Side-chain recognition of a sulfur-relay protein by an antibody Fv

The target is tRNA 2-thiouridine synthesizing protein D from Cellvibrionaceae: MLFSLVINSGPHSLHGGTSYNALQYAQALVRNQHKIHRLFFYGDGVYNLNAQAITPQGEFDLAAAWSTFINENNIDSVVCIAAAARRGVLDESESKRHNKAAPNLLGNSELSGLGQLIEAAATSDRVITFG

The starting antibody Fv is: VH: DVQLQESGPSLVKPSQTLSLTCSVTGDSIAKNKWSWIRKFPGNRLEYMGFVSNSGNTYYNPSLKSRISITRDTSKNQYYLDLNSVTTEDTATYYCANKNPYYWGQGTLVTVSA VL: DIVLTQSPATLSVTPGNSVSLSCRASQSASRNLHWYQQKSHESPRLLIKYANKLESGIPSRFSGSGSGTDFTLSINSVETEDFGMYFCQQGLLHPYTFGGGTKLEIK

Structure prediction before any mutation:
Amino acid sequence: MLFSLVINSGPHSLHGGTSYNALQYAQALVRNQHKIHRLFFYGDGVYNLNAQAITPQGEFDLAAAWSTFINENNIDSVVCIAAAARRGVLDESESKRHNKAAPNLLGNSELSGLGQLIEAAATSDRVITFG
Amino acid sequence: DVQLQESGPSLVKPSQTLSLTCSVTGDSIAKNKWSWIRKFPGNRLEYMGFVSNSGNTYYNPSLKSRISITRDTSKNQYYLDLNSVTTEDTATYYCANKNPYYWGQGTLVTVSA
Amino acid sequence: DIVLTQSPATLSVTPGNSVSLSCRASQSASRNLHWYQQKSHESPRLLIKYANKLESGIPSRFSGSGSGTDFTLSINSVETEDFGMYFCQQGLLHPYTFGGGTKLEIK
Repeated sequence: MLFSLVINSGPHSLHGGTSYNALQYAQALVRNQHKIHRLFFYGDGVYNLNAQAITPQGEFDLAAAWSTFINENNIDSVVCIAAAARRGVLDESESKRHNKAAPNLLGNSELSGLGQLIEAAATSDRVITFG
Repeated sequence: DVQLQESGPSLVKPSQTLSLTCSVTGDSIAKNKWSWIRKFPGNRLEYMGFVSNSGNTYYNPSLKSRISITRDTSKNQYYLDLNSVTTEDTATYYCANKNPYYWGQGTLVTVSA
Repeated sequence: DIVLTQSPATLSVTPGNSVSLSCRASQSASRNLHWYQQKSHESPRLLIKYANKLESGIPSRFSGSGSGTDFTLSINSVETEDFGMYFCQQGLLHPYTFGGGTKLEIK
């Protein structure tokens, strides 16, 4: 089946967190021979893709796990541009346009608008929201 | 197995547009993200940009006013156009996936009068 | 941009000996650092993903370590087929960048 996932929660805890559960669900979809059409990070979910986030020693590095999962499965990962901007998660273009010091969006993901979520809903067999 | 093959002219004159094609076999280009990378004389590698699954593009800011990456999913091909070339654009051009874990064999393009 | 500096520029080694190649990033690349081998007239070949994950089909004499800004590619008991160029590449932030390379040559 073809799935798209909406992630609205950031990487706030090692276990029991909504974003961690979304990652486990996505990994299970791939293990069970399903396809992921798109990951859409919205609201606080944009923080999962902040390259500047620091994971304390002994805690699970959820951003790194998302990055690895997205890259290794060649997943279309989209971050809401408005939500990202409000939270200081910027790609190179947005960083320069707003005269910020440096970009911090993980390179496995792209900034885009809600049209990408609408397309995912029209194309996917299932859309599952976390958070 | 995915295979990538570059094609296009080996010689381009200054001020012209360098145009290359990457033909992909073994996978649909619509389901993946595809990049162009070049290697200058002296072994310096430059990631030029990519086209995503959704058709969106990223261009290295060093090239953004001159570069265009497009695709034709019906032909399973994607393309590089680099405008207003100079001798400084002489390089071996590779198509690859976005990461870029797997690469085509490369094509040398010389920019010379 | 994250600048990757590889050292040494050239490394001469007798087959059978072990070597280490260095890649230093100007800012943290986390573990998002990959290693490629390129022999003359060939395209780059992926060796190591994410600092230490050996790519399928690559001999176990290759290994990688490091995170943040300092990364190492190690070749245990170099074989004659290992001579060529080695590049590191960061995939954390766009634009993705490559190191200047290390040439591994026979001593």

Numbering runs sequentially along each chain. Residues marked heavy or light belong to the antibody, and all others to the target. The structures and outcomes described here are computed, with each modelled complex judged at its interface, and none is measured.

The site comprises a helix bearing T68, N71 and E72, the adjoining N74 to D76 loop, a second loop from N104 to G107, and the acidic residues E92 and E110. Heavy N32, K33 and N53 meet the first loop, while light L92, L93, H94 and Y96 and heavy K98 meet the second. Heavy Y101 and light K49 and Y50 gather around E72. Each trial modifies the template, meaning the best design so far.

The first trial, heavy S52->T in CDR-H2, is predicted to be advantageous. Serine only grazes E110, whereas threonine, with its extra methyl group, packs against it. Heavy K33 and K98 also gain salt bridges to E110, and heavy N99 hydrogen-bonds to the N71 backbone, so the benefit may come partly through other residues. The substitution enters the template.

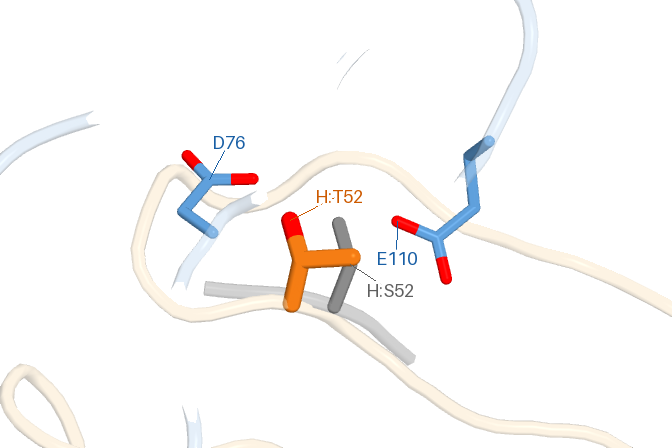
Heavy S52->T beside D76 and E110, with the old side chain gray, the new one orange and target residues blue. Here and below, any dashes link polar atoms that lie close in one sampled model; the text follows the consensus of the predictions, so the two can differ.

With heavy N53->K and light Y96->M, predicted affinity decreases. The lysine preserves asparagine's hydrogen bond to the N74 backbone and its packing on D76. Methionine in CDR-L3, however, lacks the hydroxyl of tyrosine and loses the bond to the G107 backbone. Both salt bridges to E110 also disappear. The missing tyrosine is a plausible cause, though neither substitution is tested alone.

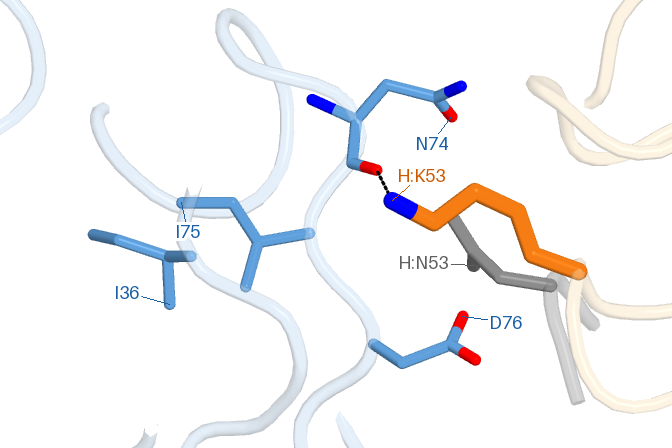
Heavy N53->K with I36, N74, I75 and D76.

Heavy K33->V together with light L93->M scores far below the template. Valine in CDR-H1 packs on D76 but cannot replace the lysine's hydrogen bond to the I75 backbone or its salt bridge to E110, and neighboring heavy N32 releases N74. The methionine keeps leucine's contact with N104 and adds P103. Lost polar contacts along the N74 loop may outweigh the new ones formed by CDR-H2, but the pair's effects cannot be separated.

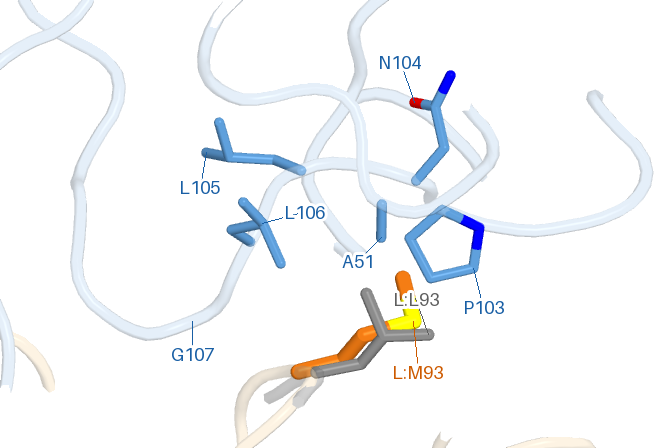
Light L93->M with A51 and the P103 to G107 loop.

Heavy K98->V, in CDR-H3, is expected to give a weaker binder. The lysine reaches both the G107 backbone and the E110 carboxylate, while the short, nonpolar valine merely brushes N74. Heavy K33 and F50 lose their hold on E110 too. This position appears to need length and a charged hydrogen-bond donor.

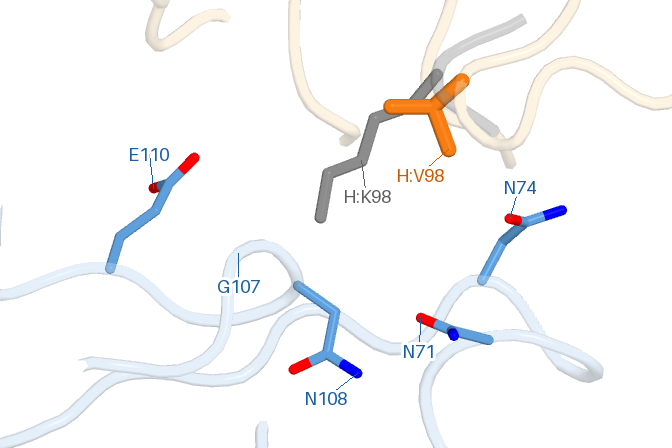
Heavy K98->V with N71, N74, G107, N108 and E110.

Combining heavy N53->S with heavy Y101->R is predicted to be severely damaging. In the template, the asparagine engages N74 and D76, and the CDR-H3 tyrosine both packs on E72 and hydrogen-bonds to it. The variant cannot be placed reliably on the target, so there are no new contacts to explain the result.

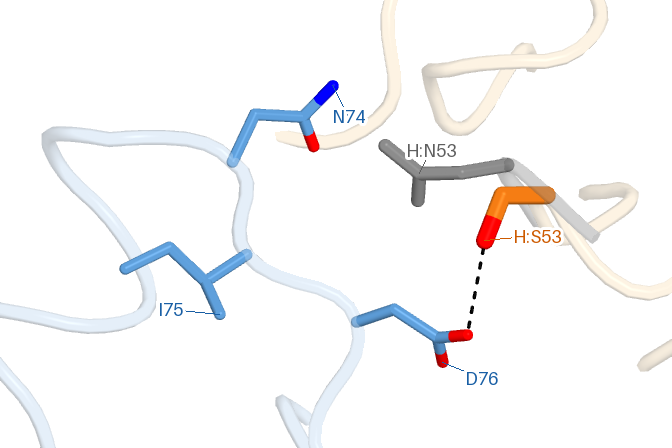
Heavy N53->S with N74, I75 and D76.

Heavy T52->L with light N32->F is predicted to be tolerated, scoring about level with the template. Leucine packs on E110 as threonine does. Phenylalanine in CDR-L1 lies against A64 and S67, where asparagine only skims the helix, but heavy K33 loses its salt bridge to E110. The added nonpolar bulk brings no evident net gain, and the template is unchanged.

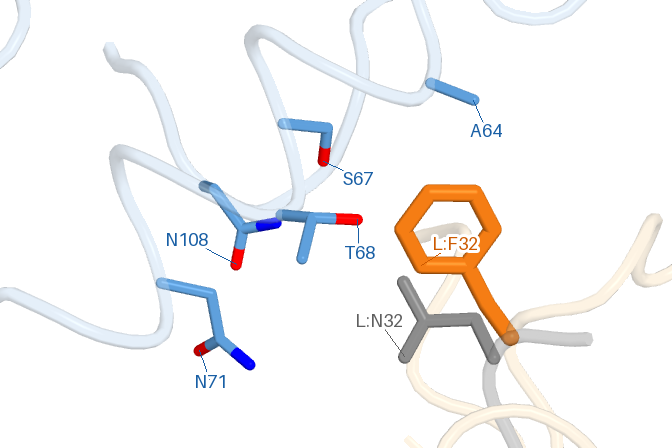
Light N32->F with A64, S67, T68 and N71.

For heavy N53->R with light N32->Q, predicted affinity is higher. Arginine retains the contacts with N74 and D76 and extends to hydrogen-bond with the I36 backbone. Glutamine, one methylene longer than asparagine, turns a glancing approach to S67 into a hydrogen bond. Greater polar reach at either position could account for the gain, which comes despite losing the heavy K33 salt bridge and the heavy N99 bond to N71. Both substitutions are carried forward.

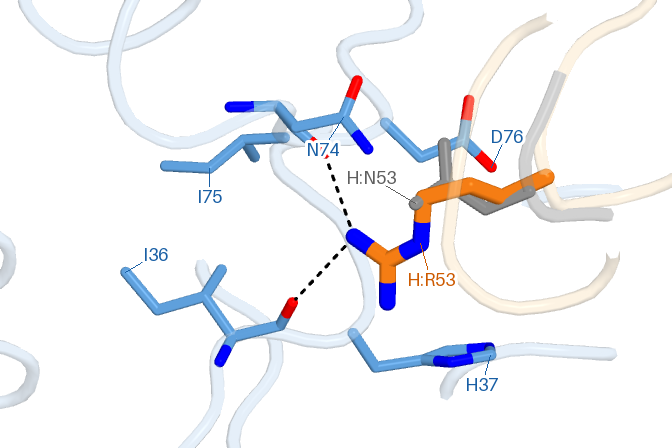
Heavy N53->R with I36, H37, N74 and D76.

The next trial pairs heavy K31->S with heavy Y101->N, and predicted affinity decreases sharply. The CDR-H1 lysine has only a marginal contact with N74, which serine loses. Asparagine gives up both the packing and the hydrogen bond that tyrosine makes with E72, and heavy S54 loses a bond to D76. The tyrosine has more to lose, making it the likelier source of the decline.

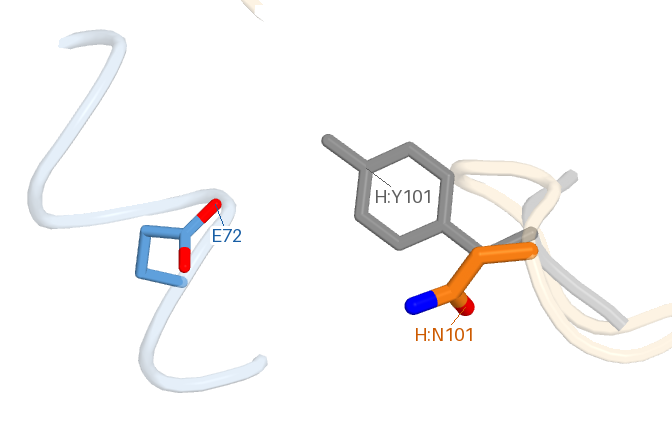
Heavy Y101->N with E72.

Heavy K33->R with heavy P100->K is expected to make a much weaker binder. Arginine keeps the charge but changes partners, bonding to N71 and the N108 backbone instead of the I75 backbone, while heavy K98 loses its salt bridge to E110. Neither residue at heavy position 100 contacts the target steadily, although removing proline may loosen CDR-H3. Either substitution could be responsible.

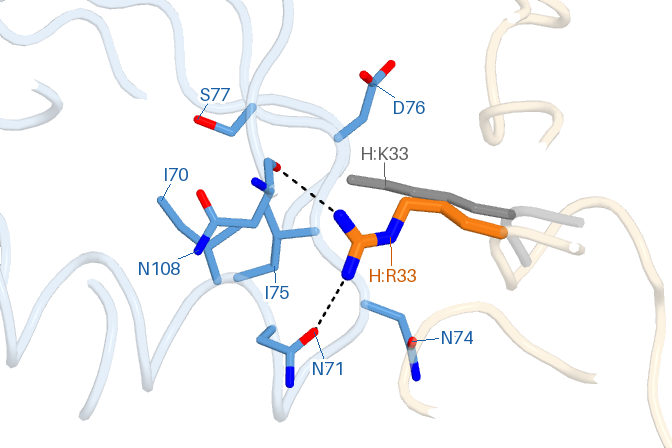
Heavy K33->R with N71, N74, I75 and N108.

A variant carrying heavy F50->L and light Y50->H scores below the template. Histidine in CDR-L2 reproduces the tyrosine's packing on T68 and E72 and its hydrogen bond to E72. The smaller leucine in CDR-H2 loses phenylalanine's contact with E110, and polar contacts nearby are reshuffled, with heavy K33 trading the I75 backbone for E110. The contacts point tentatively to the heavy-chain substitution.

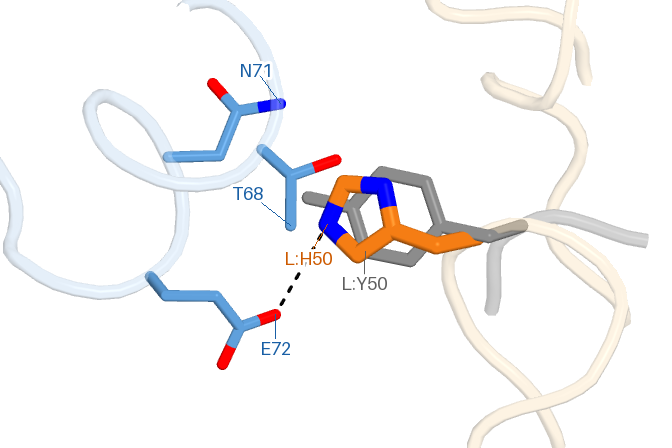
Light Y50->H with T68, N71 and E72.

With heavy Y101->K and light L93->Q, predicted affinity is far lower. The pair removes the aromatic ring on E72 and the leucine on N104, putting flexible polar side chains in both places. No dependable binding arrangement emerges, so the loss cannot be traced to particular contacts.

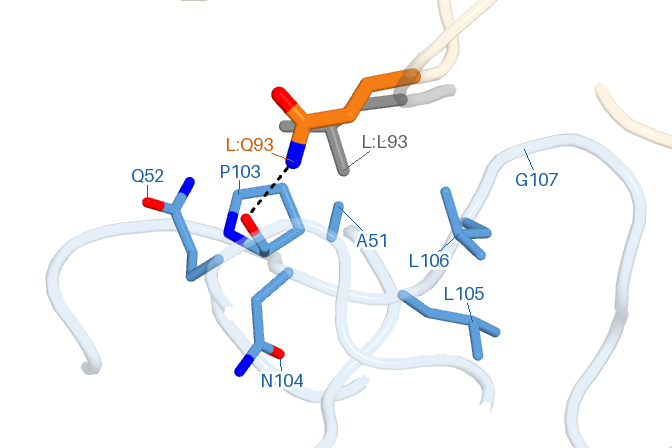
Light L93->Q with A51, Q52 and the P103 to G107 loop.

Heavy S54->K with light G91->N scores above the template. Where serine hydrogen-bonds to D76, lysine forms salt bridges with D76 and E110 and packs on D76 and Q116. This fit to an acidic patch probably outweighs the nearby positive charge of R38. The asparagine in CDR-L3 scarcely meets N71, though an indirect contribution is possible. Heavy Y58 gains a hydrogen bond to E92 and light Y50 one to N71, while heavy R53 releases I36 and D76 and heavy F50 leaves E110. Both substitutions join the template.

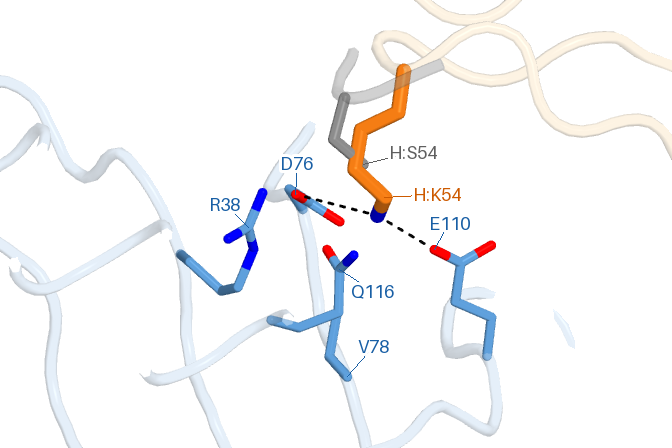
Heavy S54->K with R38, D76, E110 and Q116.

Heavy Y101->R, now made alone, is predicted to be damaging. Arginine might seem a natural partner for E72, yet it makes no lasting target contact, and light Y50 loses its bond to N71. Consistent with the earlier replacements here, E72 appears better served by a rigid ring carrying a hydroxyl than by opposite charge alone.

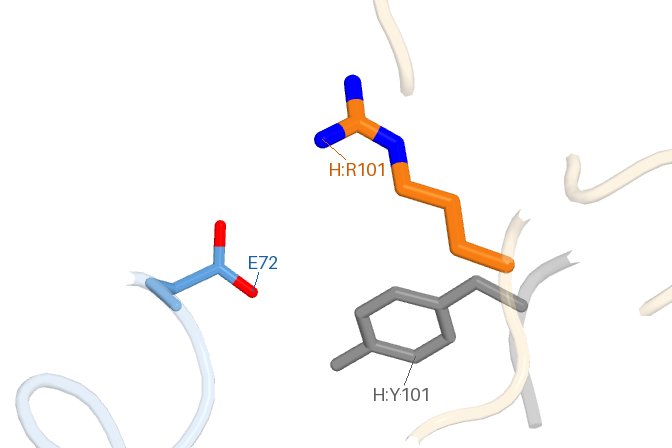
Heavy Y101->R with E72.

On making light L93->E, predicted affinity decreases steeply. Leucine packs on A51 and N104, whereas the glutamate variant has no trustworthy modelled position on the target. A carboxylate may be costly to bury against this uncharged patch, but no contacts are available to confirm that.

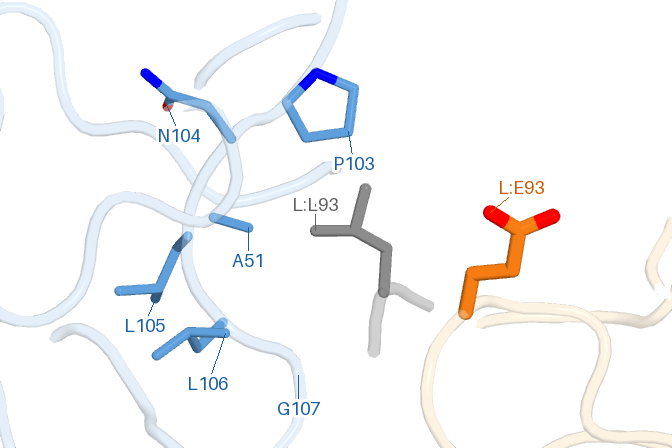
Light L93->E with A51 and the P103 to G107 loop.

The best design carries heavy S52->T, N53->R and S54->K with light N32->Q and G91->N. Its interface is modelled with confidence, and its predicted affinity is much higher than that of the starting Fv.

Its sequence is: VH: DVQLQESGPSLVKPSQTLSLTCSVTGDSIAKNKWSWIRKFPGNRLEYMGFVTRKGNTYYNPSLKSRISITRDTSKNQYYLDLNSVTTEDTATYYCANKNPYYWGQGTLVTVSA VL: DIVLTQSPATLSVTPGNSVSLSCRASQSASRQLHWYQQKSHESPRLLIKYANKLESGIPSRFSGSGSGTDFTLSINSVETEDFGMYFCQQNLLHPYTFGGGTKLEIK

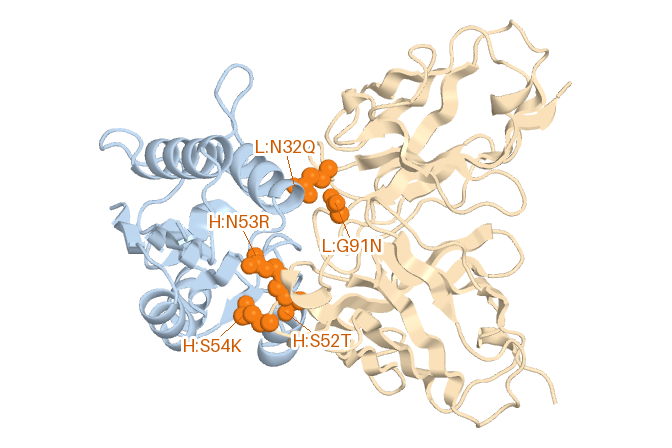
The final complex, with the target pale blue, the antibody pale orange and side chains that differ from the start shown as orange spheres.

Against this target, the predictions favor tyrosine at heavy 101 beside E72, leucine at light 93 against A51 and N104, and lysine at heavy 98 reaching the G107 backbone. Each is supported by a single substitution. Light L92, H94 and Y96 also hold the G107 loop, light K49 and Y50 complete the cluster at E72, and heavy N32 and K33 bind N74 and I75.

The predicted gains come with threonine at heavy 52 and, on the evidence of paired substitutions, long positive side chains at heavy 53 and 54 facing N74, D76 and E110, and glutamine at light 32 facing S67. Positive charge seems useful only where it reaches a partner. The predictions argue against trading the heavy 101 ring for a charge, placing an acid at light 93 or putting a short nonpolar residue at heavy 98, and, less directly, against replacing heavy K33 or light Y96.